Researcher: The target is the nascent polypeptide-associated complex protein from Aeropyrum pernix. What is the site like?

Modeller: It spans a largely hydrophobic helix and the face and edge of a neighbouring sheet. All structures and binding changes here are computed, not measured.

Researcher: The target sequence is: MLPVNPRDLEKMMRRLGIKVEQLSADEARIVLGSGETMVFRSPTVIVMRAKGQPPMVYLVGDYTVEKPREETAAEITEEDVALVAEQAGVSMEEARKALEESGGDIAEAILRLKGEE

The starting minibinder, 93 residues long, is: SEAEALEAESERLLEIVLAAIKTFLKDFFPDYGVDVDFEVTERLKDEDGRIFTHIVKMTITLPDGNKLVFRLTAVYDADKKVMKVDFEAIADQ

Predicted complex (target, then binder):
């Protein structure tokens, strides 16, 4: 950071060569150190570039926060597996794998199995 | 019309982009209290109504009241949905 006076600021601005680009995005996701994810739907994305500086990205829009996908299958019961297998028309083994990939979410597992055909 | 809708979209996006530029500049000079104002001086569009150019006067006012003036050229490509802004320092005339 340099002292602010008119001449120094003008020289800095010329030297920085600031470039700004707005991009349209369908989605932006920020995976936080906590494991949570900020999800922006249709944000306005603005990239600011200046010589000698890392690029900066501004995301403008509302977001939701998703909790980390749990890796444990400890809450998957045989009852859950049977339900997924019946509803998706697959073997118990296929249903269990889908549930494990879906973090125990029965509805998601069924939809994945049906979408894969 | 589609052209009128695209023009309005370009103007809305310009406002968002100018606000981001103001924030960016204030982040570079957080302790100096610079003030940034914008005035759109010209709007141009191509014959097909798909490329919109905004000429913007940016005035940075320093704490002592001195001013710096920049010309920003913002070009929106409605087909790509991308706006690019270039800065040019201008000498006071």
């Amino acid at each position: 950071m340099l002292p602010v006076n008119p001449r120094d600021l003008e020289k800095m601005m010329r030297r920085l060569g600031i470039k700004v680009e707005q991009l349209s995005a369908d989605e932006a996701r920020i995976v936080l150190g906590s494991g949570e994810t900020m999800v922006f739907r249709s944000p306005t994305v603005i990239v600011m570039r200046a010589k000698g500086q890392p690029p900066m990205v501004y995301l403008v829009g509302d977001y939701t926060v998703e909790k980390p996908r749990e890796e444990t299958a400890a809450e998957i019961t045989e009852e859950d597996v049977a339900l997924v297998a019946e509803q998706a028309g697959v073997s118990m083994e296929e249903a269990r794998k889908a549930l494990e990939e879906s973090g125990g979410d029965i509805a998601e597992a069924i939809l994945r199995l049906k979408g894969e055909e | 019309s589609e052209a009128e809708a695209l023009e309005a979209e370009s103007e809305r996006l310009l406002e968002i982009v100018l606000a981001a530029i103001k924030t960016f500049l204030k982040d570079f000079f957080p302790d100096y209290g610079v003030d940034v104002d914008f005035e759109v001086t010209e709007r141009l569009k191509d014959e097909d109504g798909r490329i919109f150019t905004h000429i913007v006067k940016m005035t940075i006012t320093l704490p002592d009241g001195n001013k710096l003036v920049f010309r920003l050229t913002a070009v929106y490509d409605a087909d790509k949905k991308v706006m690019k802004v270039d800065f040019e320092a201008i000498a006071d005339q």

What do L25→W and N66→I do?

Modeller: Predicted binding is about unchanged. In the binder's helix, tryptophan keeps leucine's contact with target M13 and also reaches I18, while position 66 still meets target P6. The added bulk brings no net gain, so the start remains the working design.

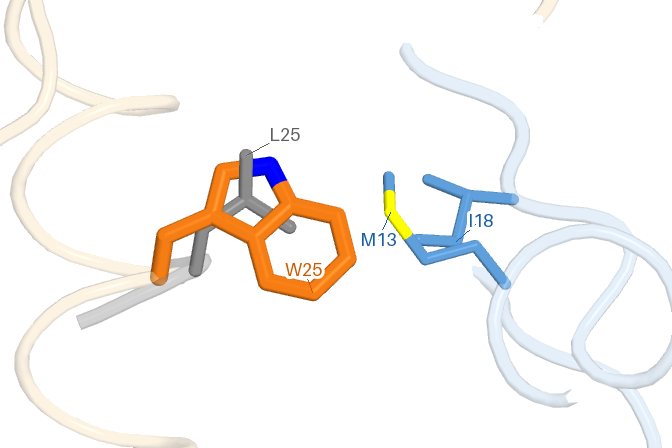
L25→W beside target M13 and I18, with the old side chain gray, the new one orange and target residues blue. Throughout, dashed lines are the polar contacts of just the one model drawn; the description keeps to bonds found in a majority of the models.

Researcher: What about F28→Q, D31→E and F70→Y?

Modeller: They are predicted to improve binding and enter the working design. Helix residue 28 now hydrogen-bonds to target Q53 instead of resting against it, plausibly a better match for that amide. Loop residue E31 grazes target M1, and Y70 retains the contact with target M13. No single edit can take the credit.

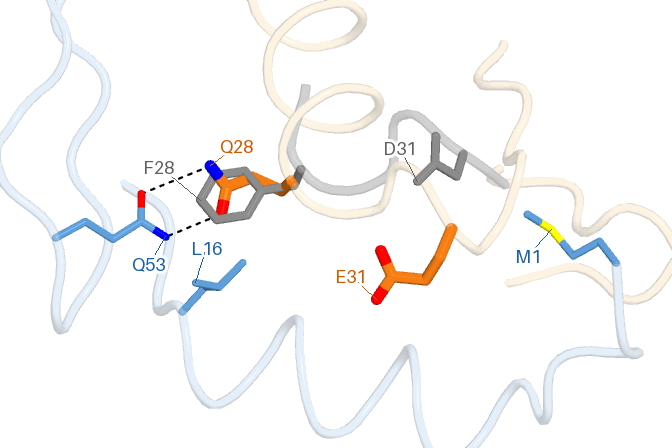
F28→Q and D31→E with target M1, L16 and Q53.

Researcher: And Y32→F, L62→D and V82→T?

Modeller: The prediction is about level, so they are set aside. Loop residue 32 covers target V4, L9 and M12 with or without its hydroxyl. The polar strand residues D62 and T82 give up most of their predecessors' packing, suggesting that it contributes little.

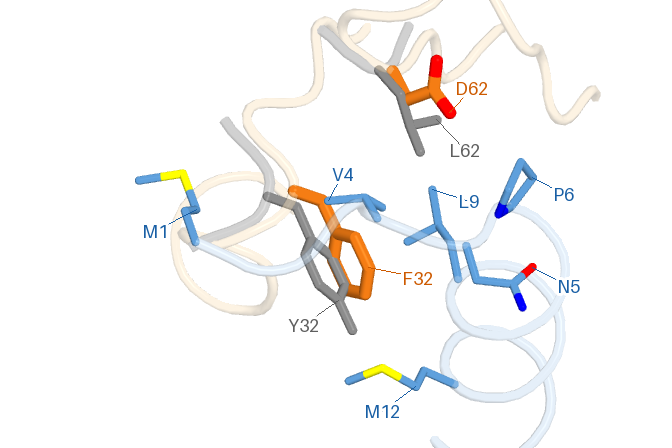
Y32→F and L62→D with target V4, P6, L9 and M12.

Researcher: How do A20→L, Q28→F and F29→L fare?

Modeller: This variant is predicted to bind far worse. Binder L20 still meets target I46 and Y58, but F28 trades the hydrogen bond to target Q53 for packing. In the loop, F29 spans target L9, M12, M13 and L16, whereas leucine reaches only the first two. Either loss may matter.

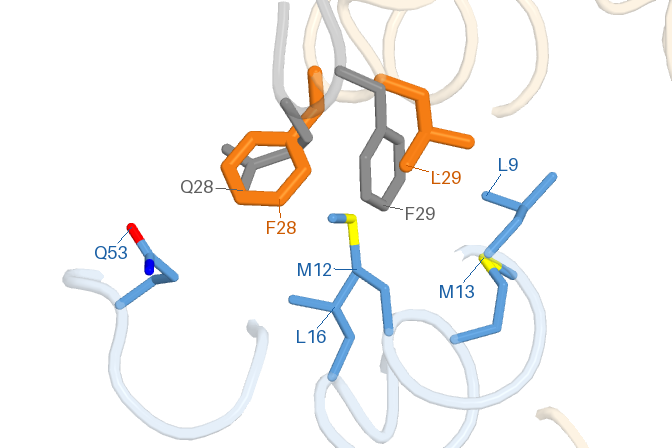
F29→L and Q28→F with target L9, M12, M13, L16 and Q53.

Researcher: What happens with K26→E, G33→D and A74→F?

Modeller: They are expected to hurt badly. The binder adopts a different pose, although none of the new side chains holds a steady target contact, and the old residues made almost none. The contacts don't explain this result.

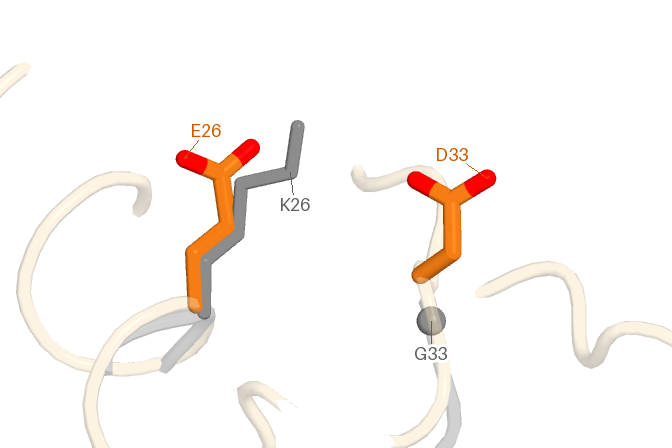
G33→D and K26→E, with the old binder laid onto the new pose.

Researcher: And L13→Q, D64→N and Y76→R?

Modeller: They come out slightly ahead in the prediction and are carried forward. Helix residue Q13 still lies against target Q22 and adds a hydrogen bond to target T44. On a binder strand, R76 hydrogen-bonds to target Q22, which tyrosine only brushed. N64 has no lasting contact. Polar partners may suit this polar patch.

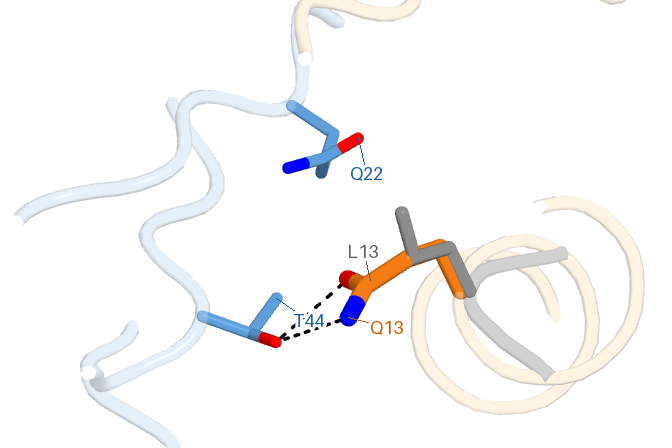
L13→Q with target Q22 and T44.

Researcher: What do R76→V and A89→H change?

Modeller: Predicted binding hardly moves, and neither is kept. Valine loses the hydrogen bond to target Q22, while histidine settles against target E10. Binder Q13 now bonds to that same glutamine, which may compensate.

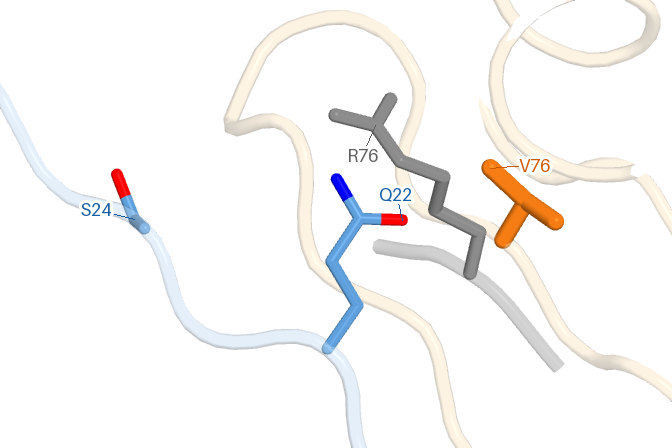
R76→V with target Q22 and S24.

Researcher: How about I16→L, F29→L and M83→R?

Modeller: Together they are predicted to impair binding. Binder L16 preserves contact with target T44 and V60, and R83 adds a hydrogen bond to target Q22. But L29 retains only target L9 of the ring's partners, again suggesting that leucine is too small here.

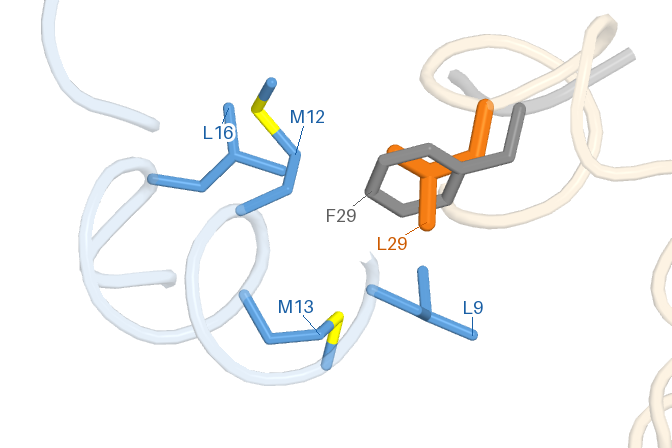
F29→L with target L9, M12, M13 and L16.

Researcher: And Q13→H, V17→I and F24→I?

Modeller: That variant falls far behind in the prediction, with no reliable placement on the target. In the working design, these helix positions all touch the target, with F24 nestled among target I18, M48 and M56. Removing that ring could leave a gap, but there are no trustworthy new contacts to judge by.

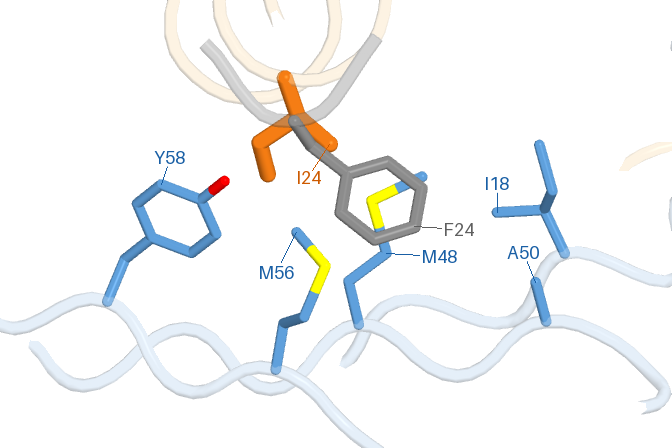
F24→I with target I18, M48, A50, M56 and Y58.

Researcher: What of Q28→M, Y32→F and V69→I?

Modeller: They are expected to hurt. Methionine leans on target L16 and forfeits the hydrogen bond to target Q53. F32 shifts from target M12 toward the target's N-terminus, while position 69 stays out of contact. The cause is not isolated.

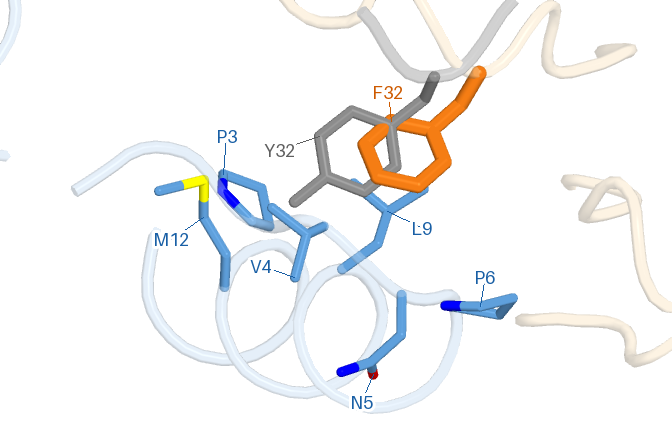
Y32→F with target P3, V4, N5, L9 and M12.

Researcher: And Y32→F with N66→D and M83→R?

Modeller: This combination is predicted to bind slightly worse. F32 again moves toward the target's N-terminus, and D66 stays on target P6. R83 loses the backbone pairing with target Q22, perhaps loosening the joined strands, though arginine kept it in the earlier variant.

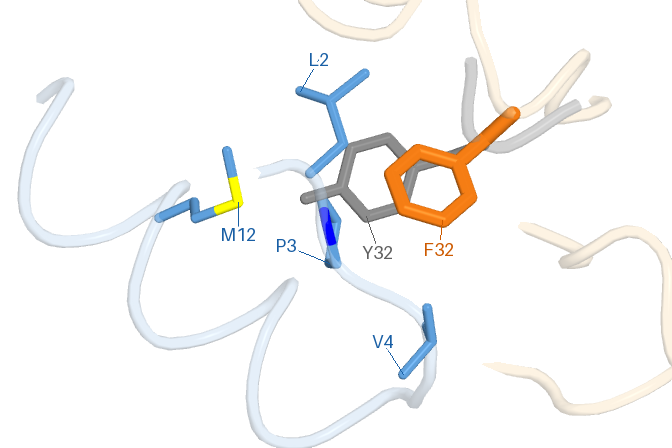
Y32→F with target L2, P3, V4 and M12.

Researcher: What about T23→L, N66→M and M83→S?

Modeller: No real change is expected, so the working design stands. L23 loses a glancing contact with target Y58, and M66 remains on target P6. Serine keeps the backbone pairing with target Q22 and adds hydrogen bonding, so methionine's bulk seems dispensable.

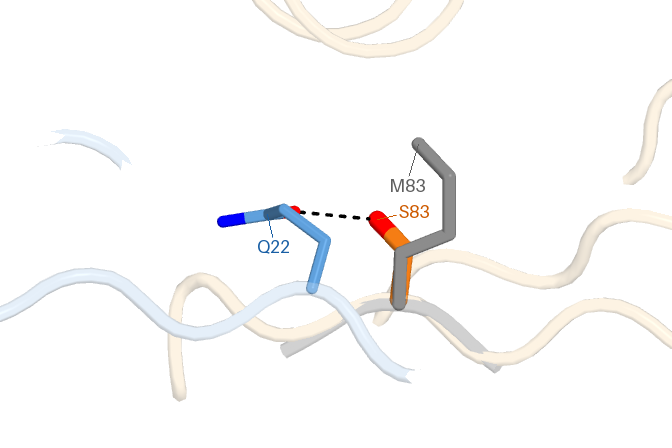
M83→S with target Q22.

Researcher: And T23→D, N66→D and M83→R?

Modeller: They roughly tie in the prediction and are not adopted. Like the residues they replace, the aspartates skim target Y58 and rest on target P6. R83 bonds to target Q22 through both backbone and side chain. These positions appear to tolerate charge.

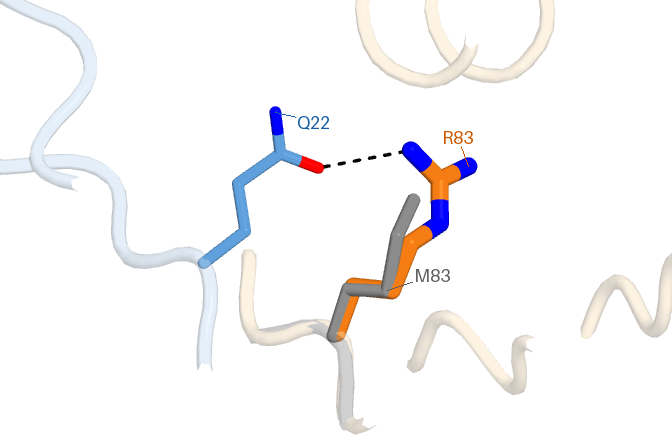
M83→R with target Q22.

Researcher: How do V17→M, L62→V and V85→I do?

Modeller: They are predicted to impair binding severely. M17 extends its reach to target E21, and V62 moves from target N5 and P6 to V4. Strand residue I85 keeps its backbone bond to target V20 but loses the side-chain packing. Larger residues at 17 and 85 may fit poorly against the sheet's edge.

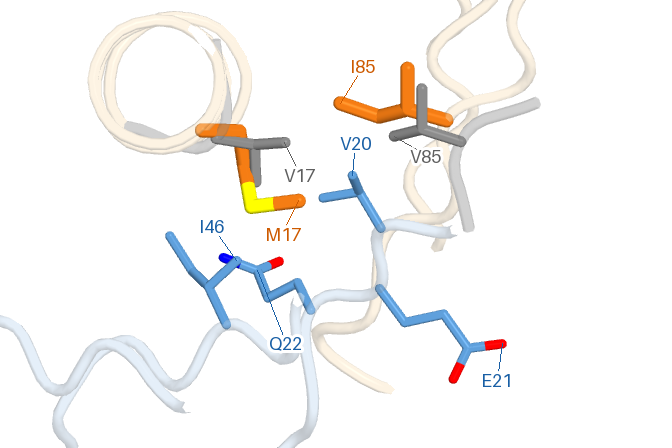
V17→M and V85→I with target V20, E21, Q22 and I46.

Researcher: And F29→L with M83→Q?

Modeller: The pair comes out behind in the prediction. Q83 preserves the strand pairing and adds a hydrogen bond to target Q22, but L29 again holds only target L9. Since position 83 accepts other polar residues, the missing ring is the likelier cause.

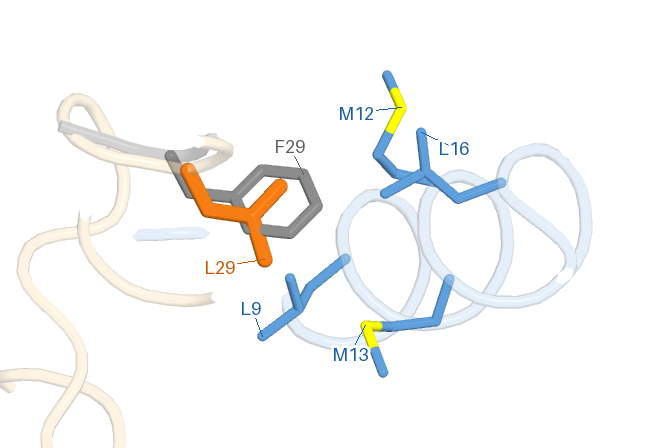
F29→L with target L9, M12, M13 and L16.

Researcher: What do I16→L and V34→I do?

Modeller: They are expected to help slightly, and both join the working design. Binder L16 sits on target T44 and V60 as isoleucine did, and loop residue 34 still only brushes target L9. Binder I60 gains contact with target M13, so subtle repacking may be responsible.

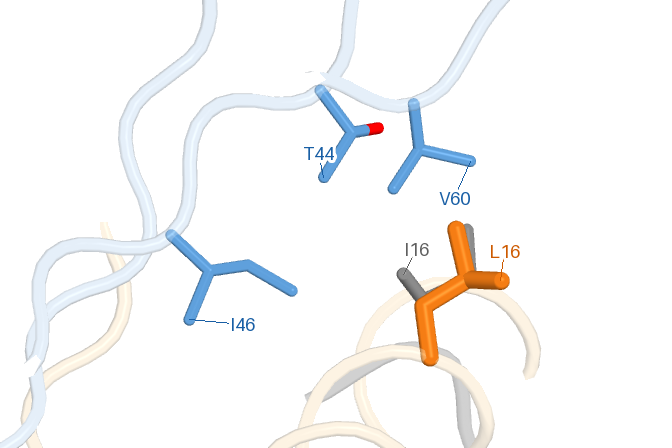
I16→L with target T44, I46 and V60.

Researcher: And T23→D with Q28→M?

Modeller: Predicted binding stays about the same, so neither is retained. Position 23 remains at the fringe of target Y58. M28 exchanges the hydrogen bond to target Q53 for hydrophobic contact with target L16, suggesting that this bond is replaceable.

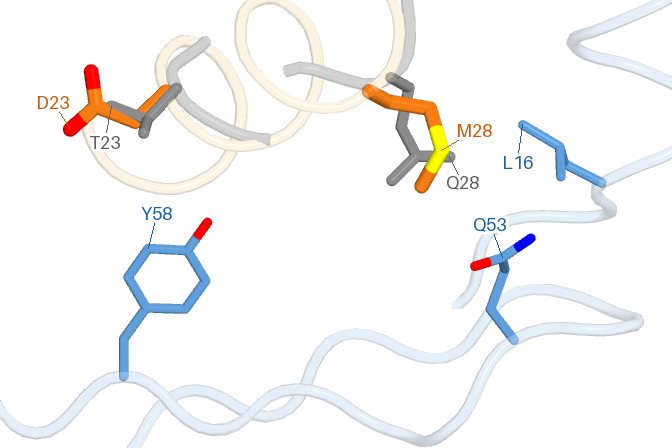
Q28→M and T23→D with target L16, Q53 and Y58.

Researcher: Which design is best overall?

Modeller: The one carrying L13→Q, I16→L, F28→Q, D31→E, V34→I, D64→N, F70→Y and Y76→R, which is predicted to bind far better than the start. Its sequence is: SEAEALEAESERQLELVLAAIKTFLKDQFPEYGIDVDFEVTERLKDEDGRIFTHIVKMTITLPNGNKLVYRLTAVRDADKKVMKVDFEAIADQ

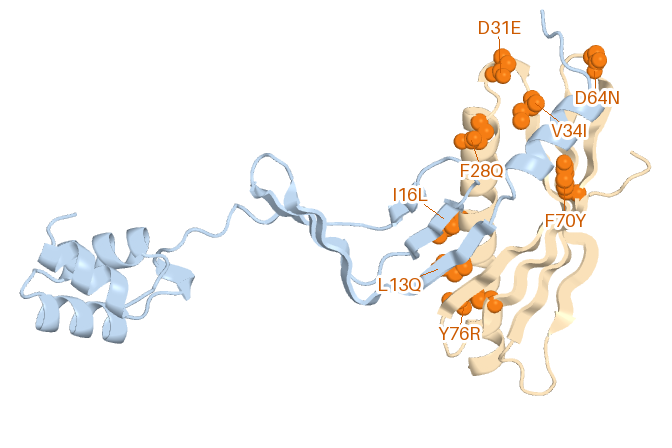
The final complex, with the target pale blue, the binder pale orange and side chains that differ from the start as orange spheres.

Researcher: So what does this target want from a binder?

Modeller: The predictions favor a hydrophobic centre with polar partners at its rim. The best-supported choice is phenylalanine at binder position 29, spread across the target's helix: every variant with leucine there falls behind. Binder F24 and the compact V17, A20 and V85 also look worth keeping, although each changes only alongside other edits.

Binder positions 81, 83 and 85 pair through their backbones with target S24, Q22 and V20, and position 83 accepts varied side chains. The favored combinations place binder leucine 16 against target T44 and V60, and hydrogen-bonding side chains at 13, 76 and 28 near target T44, Q22 and Q53. Binder positions 23 and 66 are permissive. The predictions argue against shrinking the central aromatic rings, enlarging the small residues facing the target's sheet, or assuming that a residue without target contacts is free to change.